The target was acetolactate synthase from Rhodobacterales, possibly a single domain of it.

Target sequence: MRDTLSFSVLAFAGLGLWAQPTLAAELPNLPSGLVPQLLEEFVEVKPDGIFTYARFRFVAPELSDNASLDYEALADDFLVLCEQYALPKLSDQPEPIDRVIISFSDRAIEFGLSDPDAIQFFEQFTLKSGACIWEQF

Starting nanobody, numbered sequentially along the chain: QVQLVESGGGLVQAGDSLRLSCAASGRTFSIQYLGWFRQAPGKERERVASINLYGSRTDYADSVKGRFTISRDNAKRTLYLQMNTLKPEDTAVYYCAAKDPFARIYWGQGTQVTVSS

In silico complex, binder last:
């Protein structure tokens, strides 16, 4: 199940004081209805000498099956993921982040390798006062 | 391979206008973002303006708002920067930049703009 993301907090009734503490981060519901899965996330410190990027790469096979899920249809999804998923994960990041990149692809692609058949969209944000501010570049 | 080639720079007087062009070659022009950056001597490179694939979203540095206009012609694979009411503070090397589907940035070699008072 590629689309299964879970936060598992289990309390076992038979164990009393023992709780299952491990929770995987849950993806928020997206405005478009897209249900992506996280492929990877990482920080690149100034790969271009200018910007440090925090990248959150998602896979959503639905993009290949539904042409109405185009870039404009996903516009609000990027912001939701930045504010409700990426920001909480970056709170402890010691390196200053210049750009948060949220991306979708219809298939798993190795970062940086060209695939002309793949459907890919991204957006980028700066972080200001605990909010994601859309940044075109 | 992505190639970006700027043109249209030069020496002008304060108050003049210039139009910069950036010709993109290869398959990268289908990517979502193109932008102009500039770097003055002794300063960090800064974003001047950017535009998305559709032309529907543009952004400008505060120092150029109202004076500069970014546009793109996807049929000609060309990015433009119209610079009006130029000031000596606009003196810099101007770089065209593109982001591919992985949001990786590619740079042109730059074109010098010099604004004399």
């Amino acid at each position: 199940m590629r689309d299964t993301l879970s936060f598992s907090v289990l309390a076992f009734a038979g164990l009393g004081l023992w709780a299952q503490p491990t929770l995987a981060a849950e993806l928020p519901n997206l405005p478009s209805g897209l249900v992506p899965q996280l492929l990877e996330e990482f920080v690149e410190v100034k790969p271009d000498g200018i910007f440090t990027y925090a990248r959150f790469r998602f896979v959503a096979p639905e993009l290949s099956d539904n042409a109405s899920l185009d870039y404009e249809a996903l516009a609000d999804d990027f912001l939701v993921l930045c504010e409700q998923y990426a920001l909480p994960k970056l709170s402890d990041q010691p390196e200053p982040i210049d750009r948060v990149i949220i991306s979708f692809s219809d298939r798993a692609i190795e970062f940086g390798l060209s695939d002309p058949d793949a459907i890919q969209f991204f957006e980028q944000f700066t972080l200001k006062s605990g909010a994601c501010i859309w940044e075109q570049f | 391979q992505v190639q970006l080639v700027e043109s249209g720079g030069g020496l002008v007087q304060a108050g003049d206008s210039l139009r910069l062009s950036c010709a993109a070659s290869g398959r990268t022009f289908s990517i979502q973002y193109l932008g102009w950056f500039r770097q003055a001597p002794g300063k960090e490179r800064e974003r001047v303006a950017s535009i998305n694939l559709y032309g529907s979203r543009t952004d400008y540095a505060d120092s150029v708002k109202g004076r500069f206009t970014i546009s793109r012609d996807n049929a000609k694979r060309t990015l433009y920067l119209q610079m009006n009411t130029l000031k000596p503070e606009d003196t810099a090397v101007y770089y065209c930049a593109a982001k591919d589907p992985f949001a990786r940035i590619y740079w042109g070699q730059g074109t010098q703009v010099t604004v004399s008072s």

All structures and binding outcomes here were predicted from models of the binder and target together, and none was measured.

The first candidate made the replacements F102D/A103G in the binder's CDR3, and predicted binding was weaker. F102 had rested against the target's I109, F111, G112 and L113. Of these, D102 kept only F111, though it added a salt bridge to target R57 and a hydrogen bond to target S103. G103 gave up the alanine's packing against target I101 and F122. The new polar contacts apparently did not repay the lost nonpolar ones, and the starting design remained the baseline.

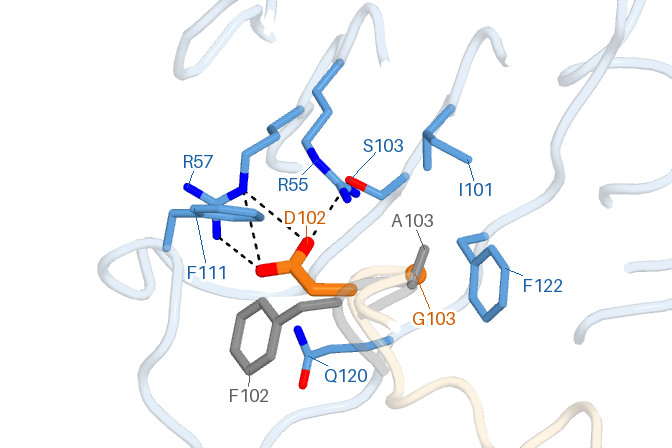
F102D/A103G near target R57, S103, F111 and F122, with old side chains in gray, new ones in orange and target residues in blue. The close-ups each come from a single predicted structure, whose polar contacts are dashed; some don't hold up in repeat predictions, and the text doesn't count them.

F102Y was predicted to be beneficial. The tyrosine preserved the backbone hydrogen bond to target R55 and the ring's contacts with F111, G112 and L113. It no longer reached I109, but it formed a hydrogen bond to the backbone of L113. Adding a polar contact while keeping the aromatic ring probably suited this target loop, and the candidate became the baseline.

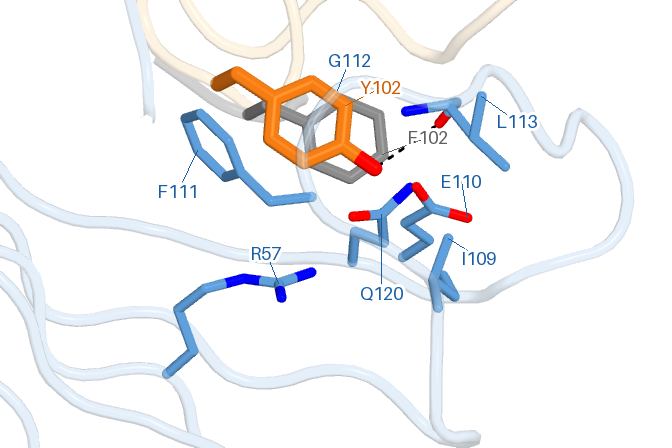
F102Y beside target I109, F111, G112 and L113.

Y54H/A103R/I105L brought a large predicted loss, and the complex could not be modeled with confidence. In the baseline, CDR2's Y54 had touched target Y71 and E72, while CDR3's A103 and I105 had met target F122 and F137, respectively. A long, charged arginine may have fitted poorly in the alanine's place, but any of the replacements could have been responsible. None was kept.

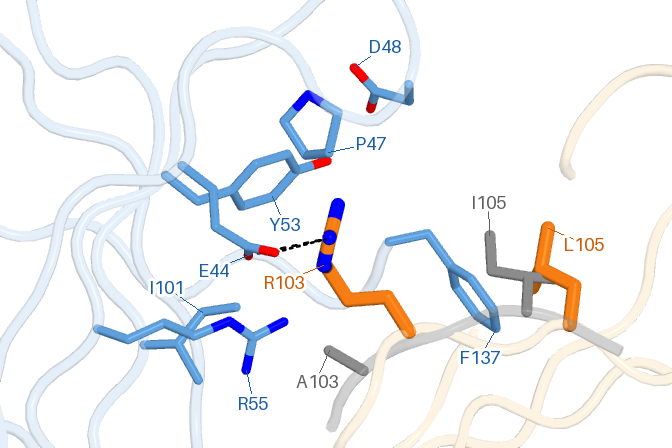
A103R/I105L with target D48, Y53, R55 and F137.

With G35Y/R57H/Y102N, predicted binding was much weaker, and again no reliable pose emerged. Binder G35 in CDR1 had only grazed target F137, and binder R57 in CDR2 had leaned on W134. Asparagine at 102 removed the ring that had covered the target's F111 to L113 loop, a plausible cost that could not be separated from the other changes. The baseline stood.

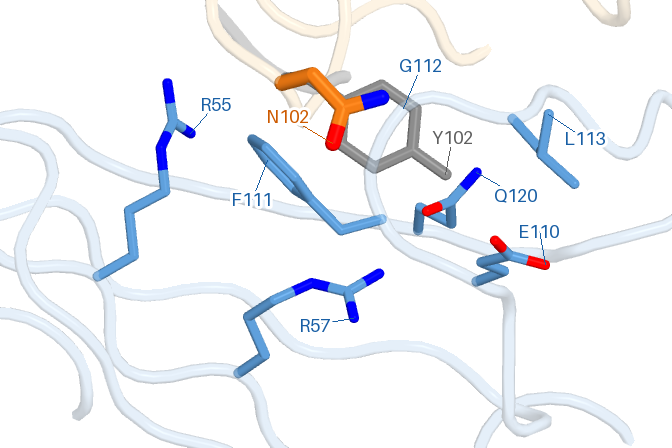
Y102N near target R55, F111, G112 and L113.

L53M/R104E was computed to be strongly unfavorable and was dropped. CDR2's L53 had touched target Y71, and CDR3's R104 had brushed G112, but neither new residue held a consistent contact. Although binder P101 gained target F122, hydrogen bonds disappeared from binder Y33 to target Y71, from S50 to Q136 and from S56 to E72. The disturbance seemed to spread well beyond the replaced residues.

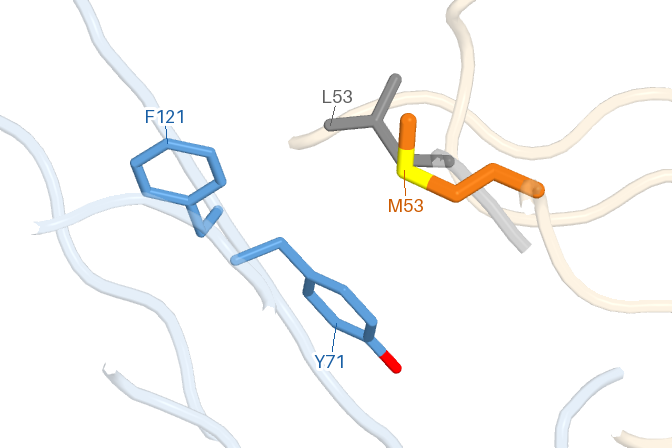
L53M beside target Y71 and F121.

L53P/P101M gave a large predicted gain. The binder shifted on the target, with P53 meeting target F122 where leucine had met Y71. In CDR3, M101 kept the proline's contact with target Q120, reached F122 as well, and made a backbone hydrogen bond to R55. Unlike proline, methionine has a backbone NH to donate and a flexible nonpolar side chain that can settle against a ring.

Elsewhere, binder Q32 let go of target Y71 and F122, but Y33 reached Q124, and S50 and Y54 formed hydrogen bonds to the backbones of Q136 and F122, respectively. The benefit may have come from this repositioning as a whole. Both replacements entered the baseline.

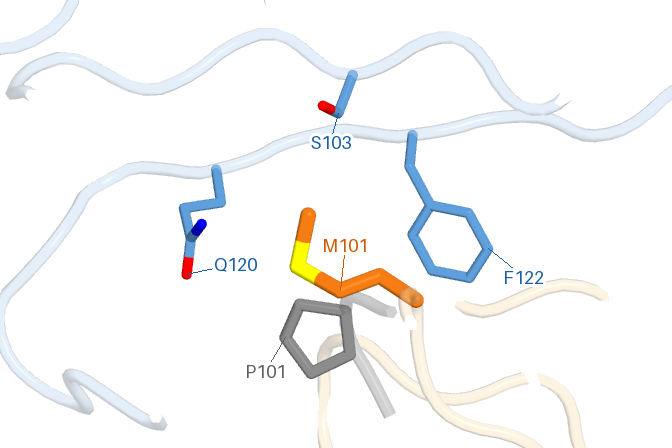
P101M with target S103, Q120 and F122.

Predicted binding was stronger with S56V/D59W/Y102F. In CDR2, valine made a nonpolar contact with target Y71, which serine had hardly reached, and tryptophan offered Q136 a broader surface than aspartate had. Back at phenylalanine, position 102 kept target F111 and G112 but lost its contacts with L113 and R55.

The binder's framework residue R47 gained a salt bridge to target E135 and a contact with F137, and Y33 bonded to the backbone of Q124. Binder R27 and R104 lost their links to P116 and G112. The CDR2 changes may have outweighed these losses, so the result did not show that phenylalanine was preferable to tyrosine. All three replacements were carried forward.

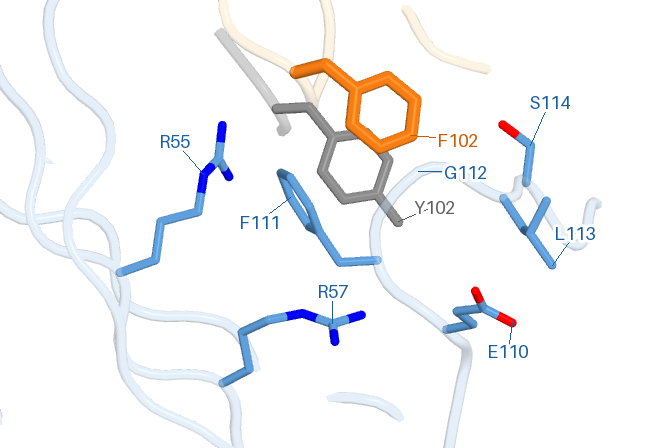
Y102F beside target R55, F111, G112 and L113.

S50P, in CDR2, was predicted to be highly deleterious. Proline still touched target Q136 and F137, but it could not supply the serine's hydrogen bond to the Q136 backbone. Binder R47 also lost F137, N52 lost its hydrogen bond to E123, and R57 lost Q136. The missing donor and a more constrained backbone probably unsettled the neighboring contacts, and serine was retained.

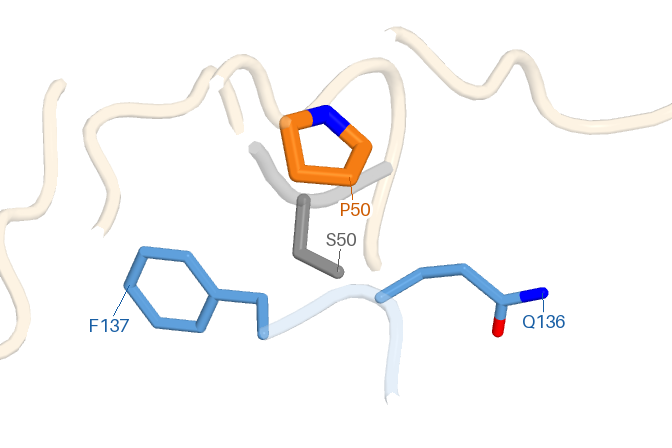
S50P next to target Q136 and F137.

For W59D/F102D, predicted binding was far weaker. D59 still met target Q136, and D102 made a backbone hydrogen bond to R55, but the ring's contacts with F111 and G112 were gone. So were binder R47's links to E135 and F137 and Y33's bond to the Q124 backbone. Small, charged side chains seemed poor substitutes for these aromatic surfaces, and the baseline was unchanged.

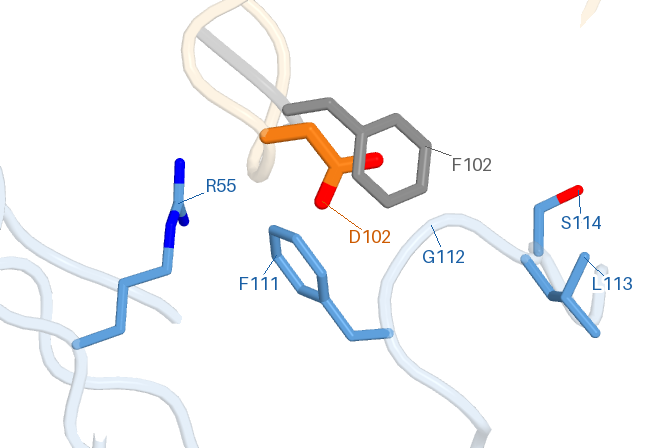
F102D near target R55, F111 and G112.

R57V/F102D produced a large predicted loss, leaving the binder's placement uncertain. In the baseline, binder R57 had hydrogen-bonded to target Y71 while lying along W134 and Q136. Valine had neither the reach nor the polar tip for that role, and aspartate again removed the ring at 102. Either change could have mattered, and both were discarded.

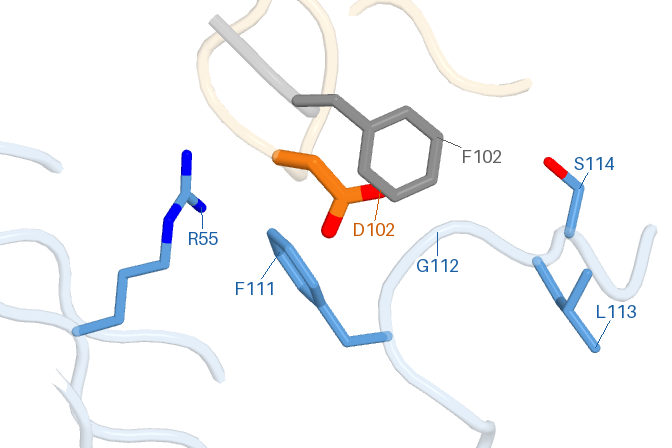
F102D with the target's F111, G112, L113 and S114.

A97K/A98W, at the base of CDR3, was computed to be very unfavorable. K97 touched target F137 as alanine had, and W98 remained only marginally in contact with it. Binder R47 and W59 found new hydrogen bonds and K99 lay against target Y53, but the R47 salt bridge to E135 was lost, along with the contacts of binder F37 with F137 and Y33 with Q136. The added bulk may have distorted the surface that received F137. Both alanines stayed.

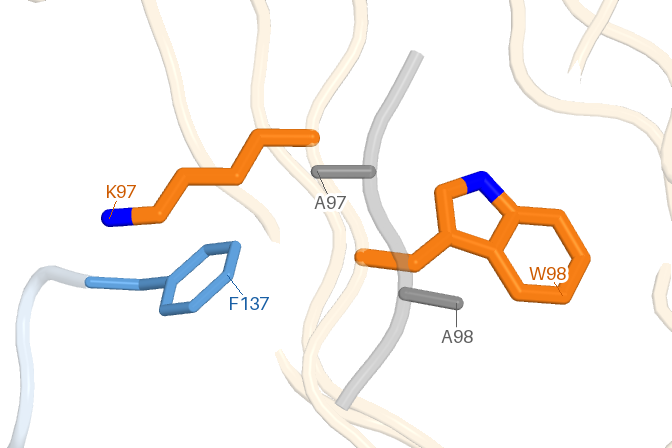
A97K/A98W beside target F137.

S50Y/R57K left predicted binding much weaker. Y50 kept the hydrogen bond to the target's Q136 backbone and spread across W134 to F137. However, K57 held only W134, losing the arginine's links to Y71 and Q136. Binder W59 also lost Q136, while V56 picked up E72. The tyrosine may have crowded its neighbors, or lysine may have been unable to match arginine's broad, hydrogen-bonding tip. Neither was adopted.

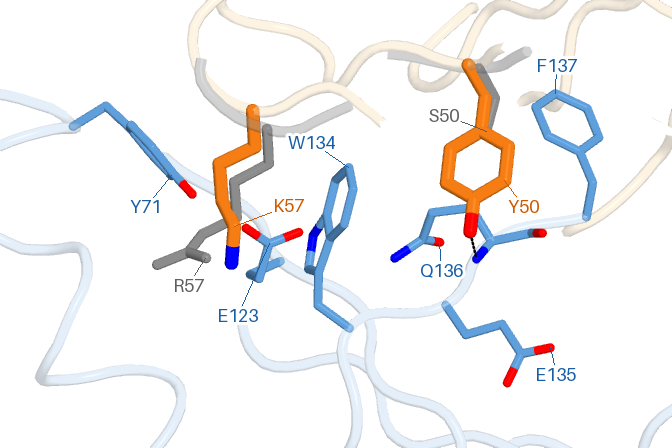
S50Y/R57K with target Y71, W134, Q136 and F137.

K99L, in CDR3, was predicted to be severely deleterious, and the model gave no trustworthy arrangement of the pair. The lysine had formed a salt bridge with target D48 and hydrogen bonds to Y53 and the F137 backbone, while also resting against F137. Leucine could offer only nonpolar contact. Those polar links appeared valuable despite the like charge of target R99 nearby, and lysine remained.

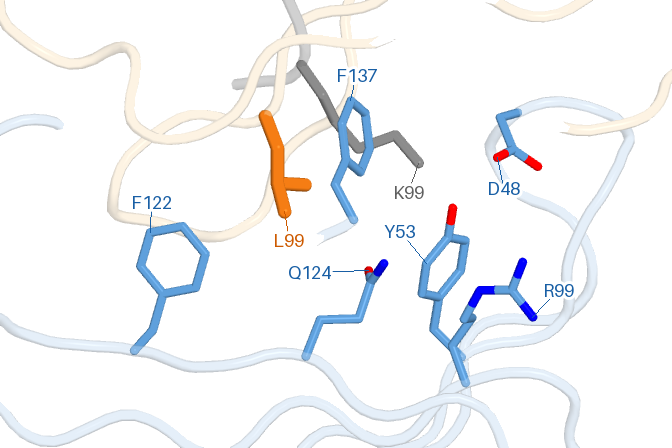
K99L among target D48, Y53, R99 and F137.

I51F, in CDR2, led to a large predicted loss, with no dependable model of the complex. I51 had made only glancing contact with target Q136, so its contacts did not explain the result. This position usually points into a nanobody's core, where a larger ring might have disturbed the support for CDR2. The baseline kept isoleucine.

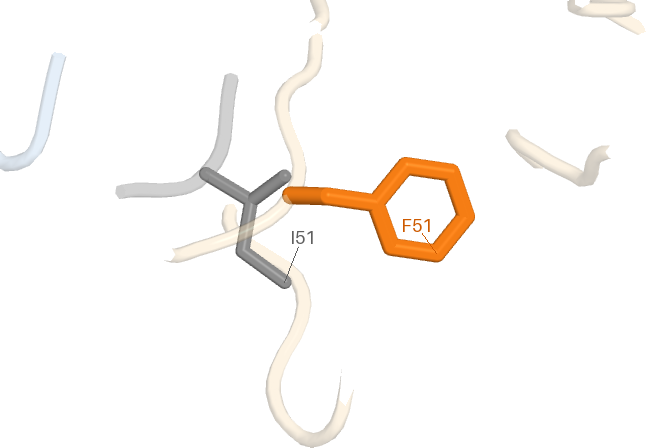
I51F, with no target residue near enough to be drawn.

G35Y/R57Y was computed to be strongly unfavorable, and the binder's position was again unresolved. Binder G35 had sat at the edge of target F137, possibly with little room for a ring. The other replacement removed the arginine that spanned target Y71, W134 and Q136. Their effects could not be separated, and the candidate was set aside.

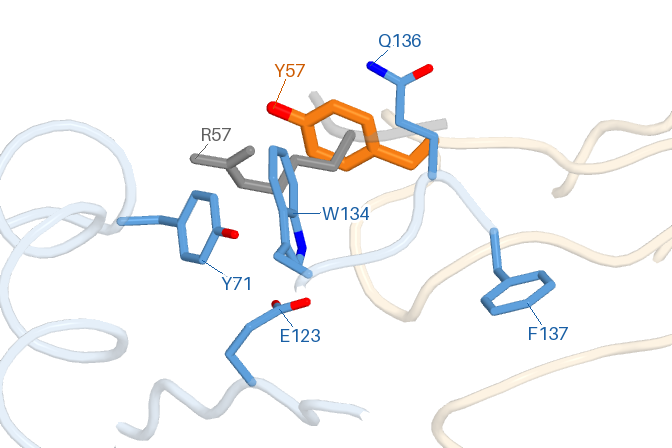
R57Y near target Y71, W134 and Q136.

Predicted binding was also far weaker with R57Y/A98S. Y57 kept target W134 but lost the hydrogen bond to Y71 and the contact with Q136. S98, like the alanine, scarcely met F137, and binder I31 gained contacts with Q120 and F122. The lost arginine interactions were the more visible explanation, though an effect of S98 on the loop's shape was possible. The baseline held.

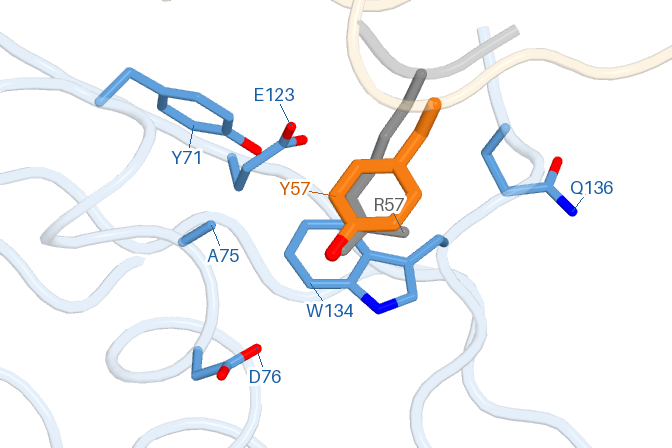
R57Y with target Y71, E123, W134 and Q136.

W59Q/A103D/I105V resulted in a large predicted loss. Q59 touched target W134, E135 and Q136 and bonded to the W134 backbone. D103 traded the alanine's contacts with target P47 and Y53 for F51 and a salt bridge to R99, while V105 kept F137 but lost D48. Binder R47, S50 and I51 made new hydrogen bonds, yet R47 lost its E135 salt bridge and F137 contact, and S50 lost its bond to the Q136 backbone. The new polar network apparently did not make up for the one it displaced, and the candidate was not kept.

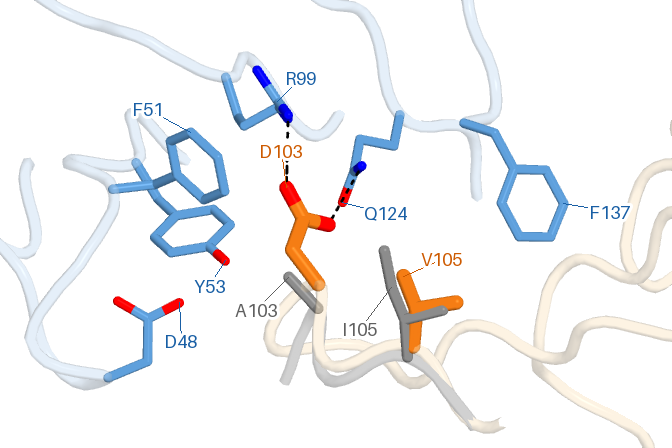
A103D/I105V near target D48, F51, R99 and F137, with the old binder overlaid on the new pose.

K99N was predicted to be highly deleterious, and no convincing pose was found. Asparagine can form hydrogen bonds, but it is uncharged and too short to mimic the lysine's reach among target D48, Y53 and F137. Together with K99L, this suggested that the site needed length and positive charge combined. Lysine stayed.

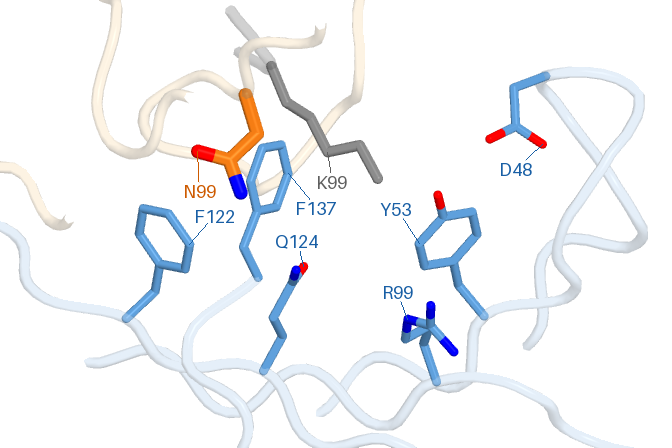
K99N among target D48, Y53, R99 and F137.

The best design overall was the baseline established by S56V/D59W/Y102F. It differed from the start by L53P/S56V/D59W/P101M, and its predicted binding was much stronger, with a confidently modeled interface.

Final sequence: QVQLVESGGGLVQAGDSLRLSCAASGRTFSIQYLGWFRQAPGKERERVASINPYGVRTWYADSVKGRFTISRDNAKRTLYLQMNTLKPEDTAVYYCAAKDMFARIYWGQGTQVTVSS

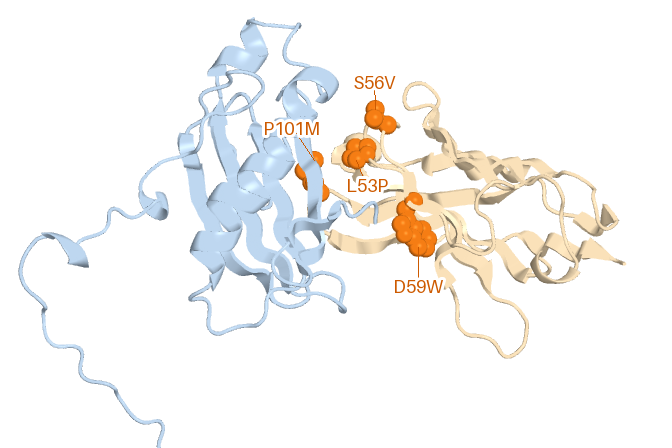
The whole final complex, with the target in pale blue, the binder in pale orange and side chains that differ from the start as orange spheres.

The predictions favored a binder that enclosed the target's Q136 and F137. Binder Y33, F37, R47, S50, A97, K99 and I105 surrounded F137, with W59 against Q136 and R47 paired with E135. The clearest preferences were for lysine at binder 99, reaching target D48, Y53 and the F137 backbone, and for a hydrogen-bonding residue such as serine at 50. Arginine at binder 57, spanning target Y71, W134 and Q136, also appeared important, though it was never replaced alone.

Elsewhere, the models favored an aromatic ring at binder 102 against target F111 and G112. Proline at 53 with methionine at 101, near target F122, was favorable as a pair, and valine at 56, against Y71, was favorable in combination with tryptophan at 59 and phenylalanine at 102. The predictions argued against replacing K99 with a neutral residue, putting proline at 50 or enlarging I51. Less directly, they disfavored small polar residues at 102 and bulk at 35, 97 or 98. A new salt bridge or hydrogen bond was no assurance of a predicted gain when established contacts were lost to make it.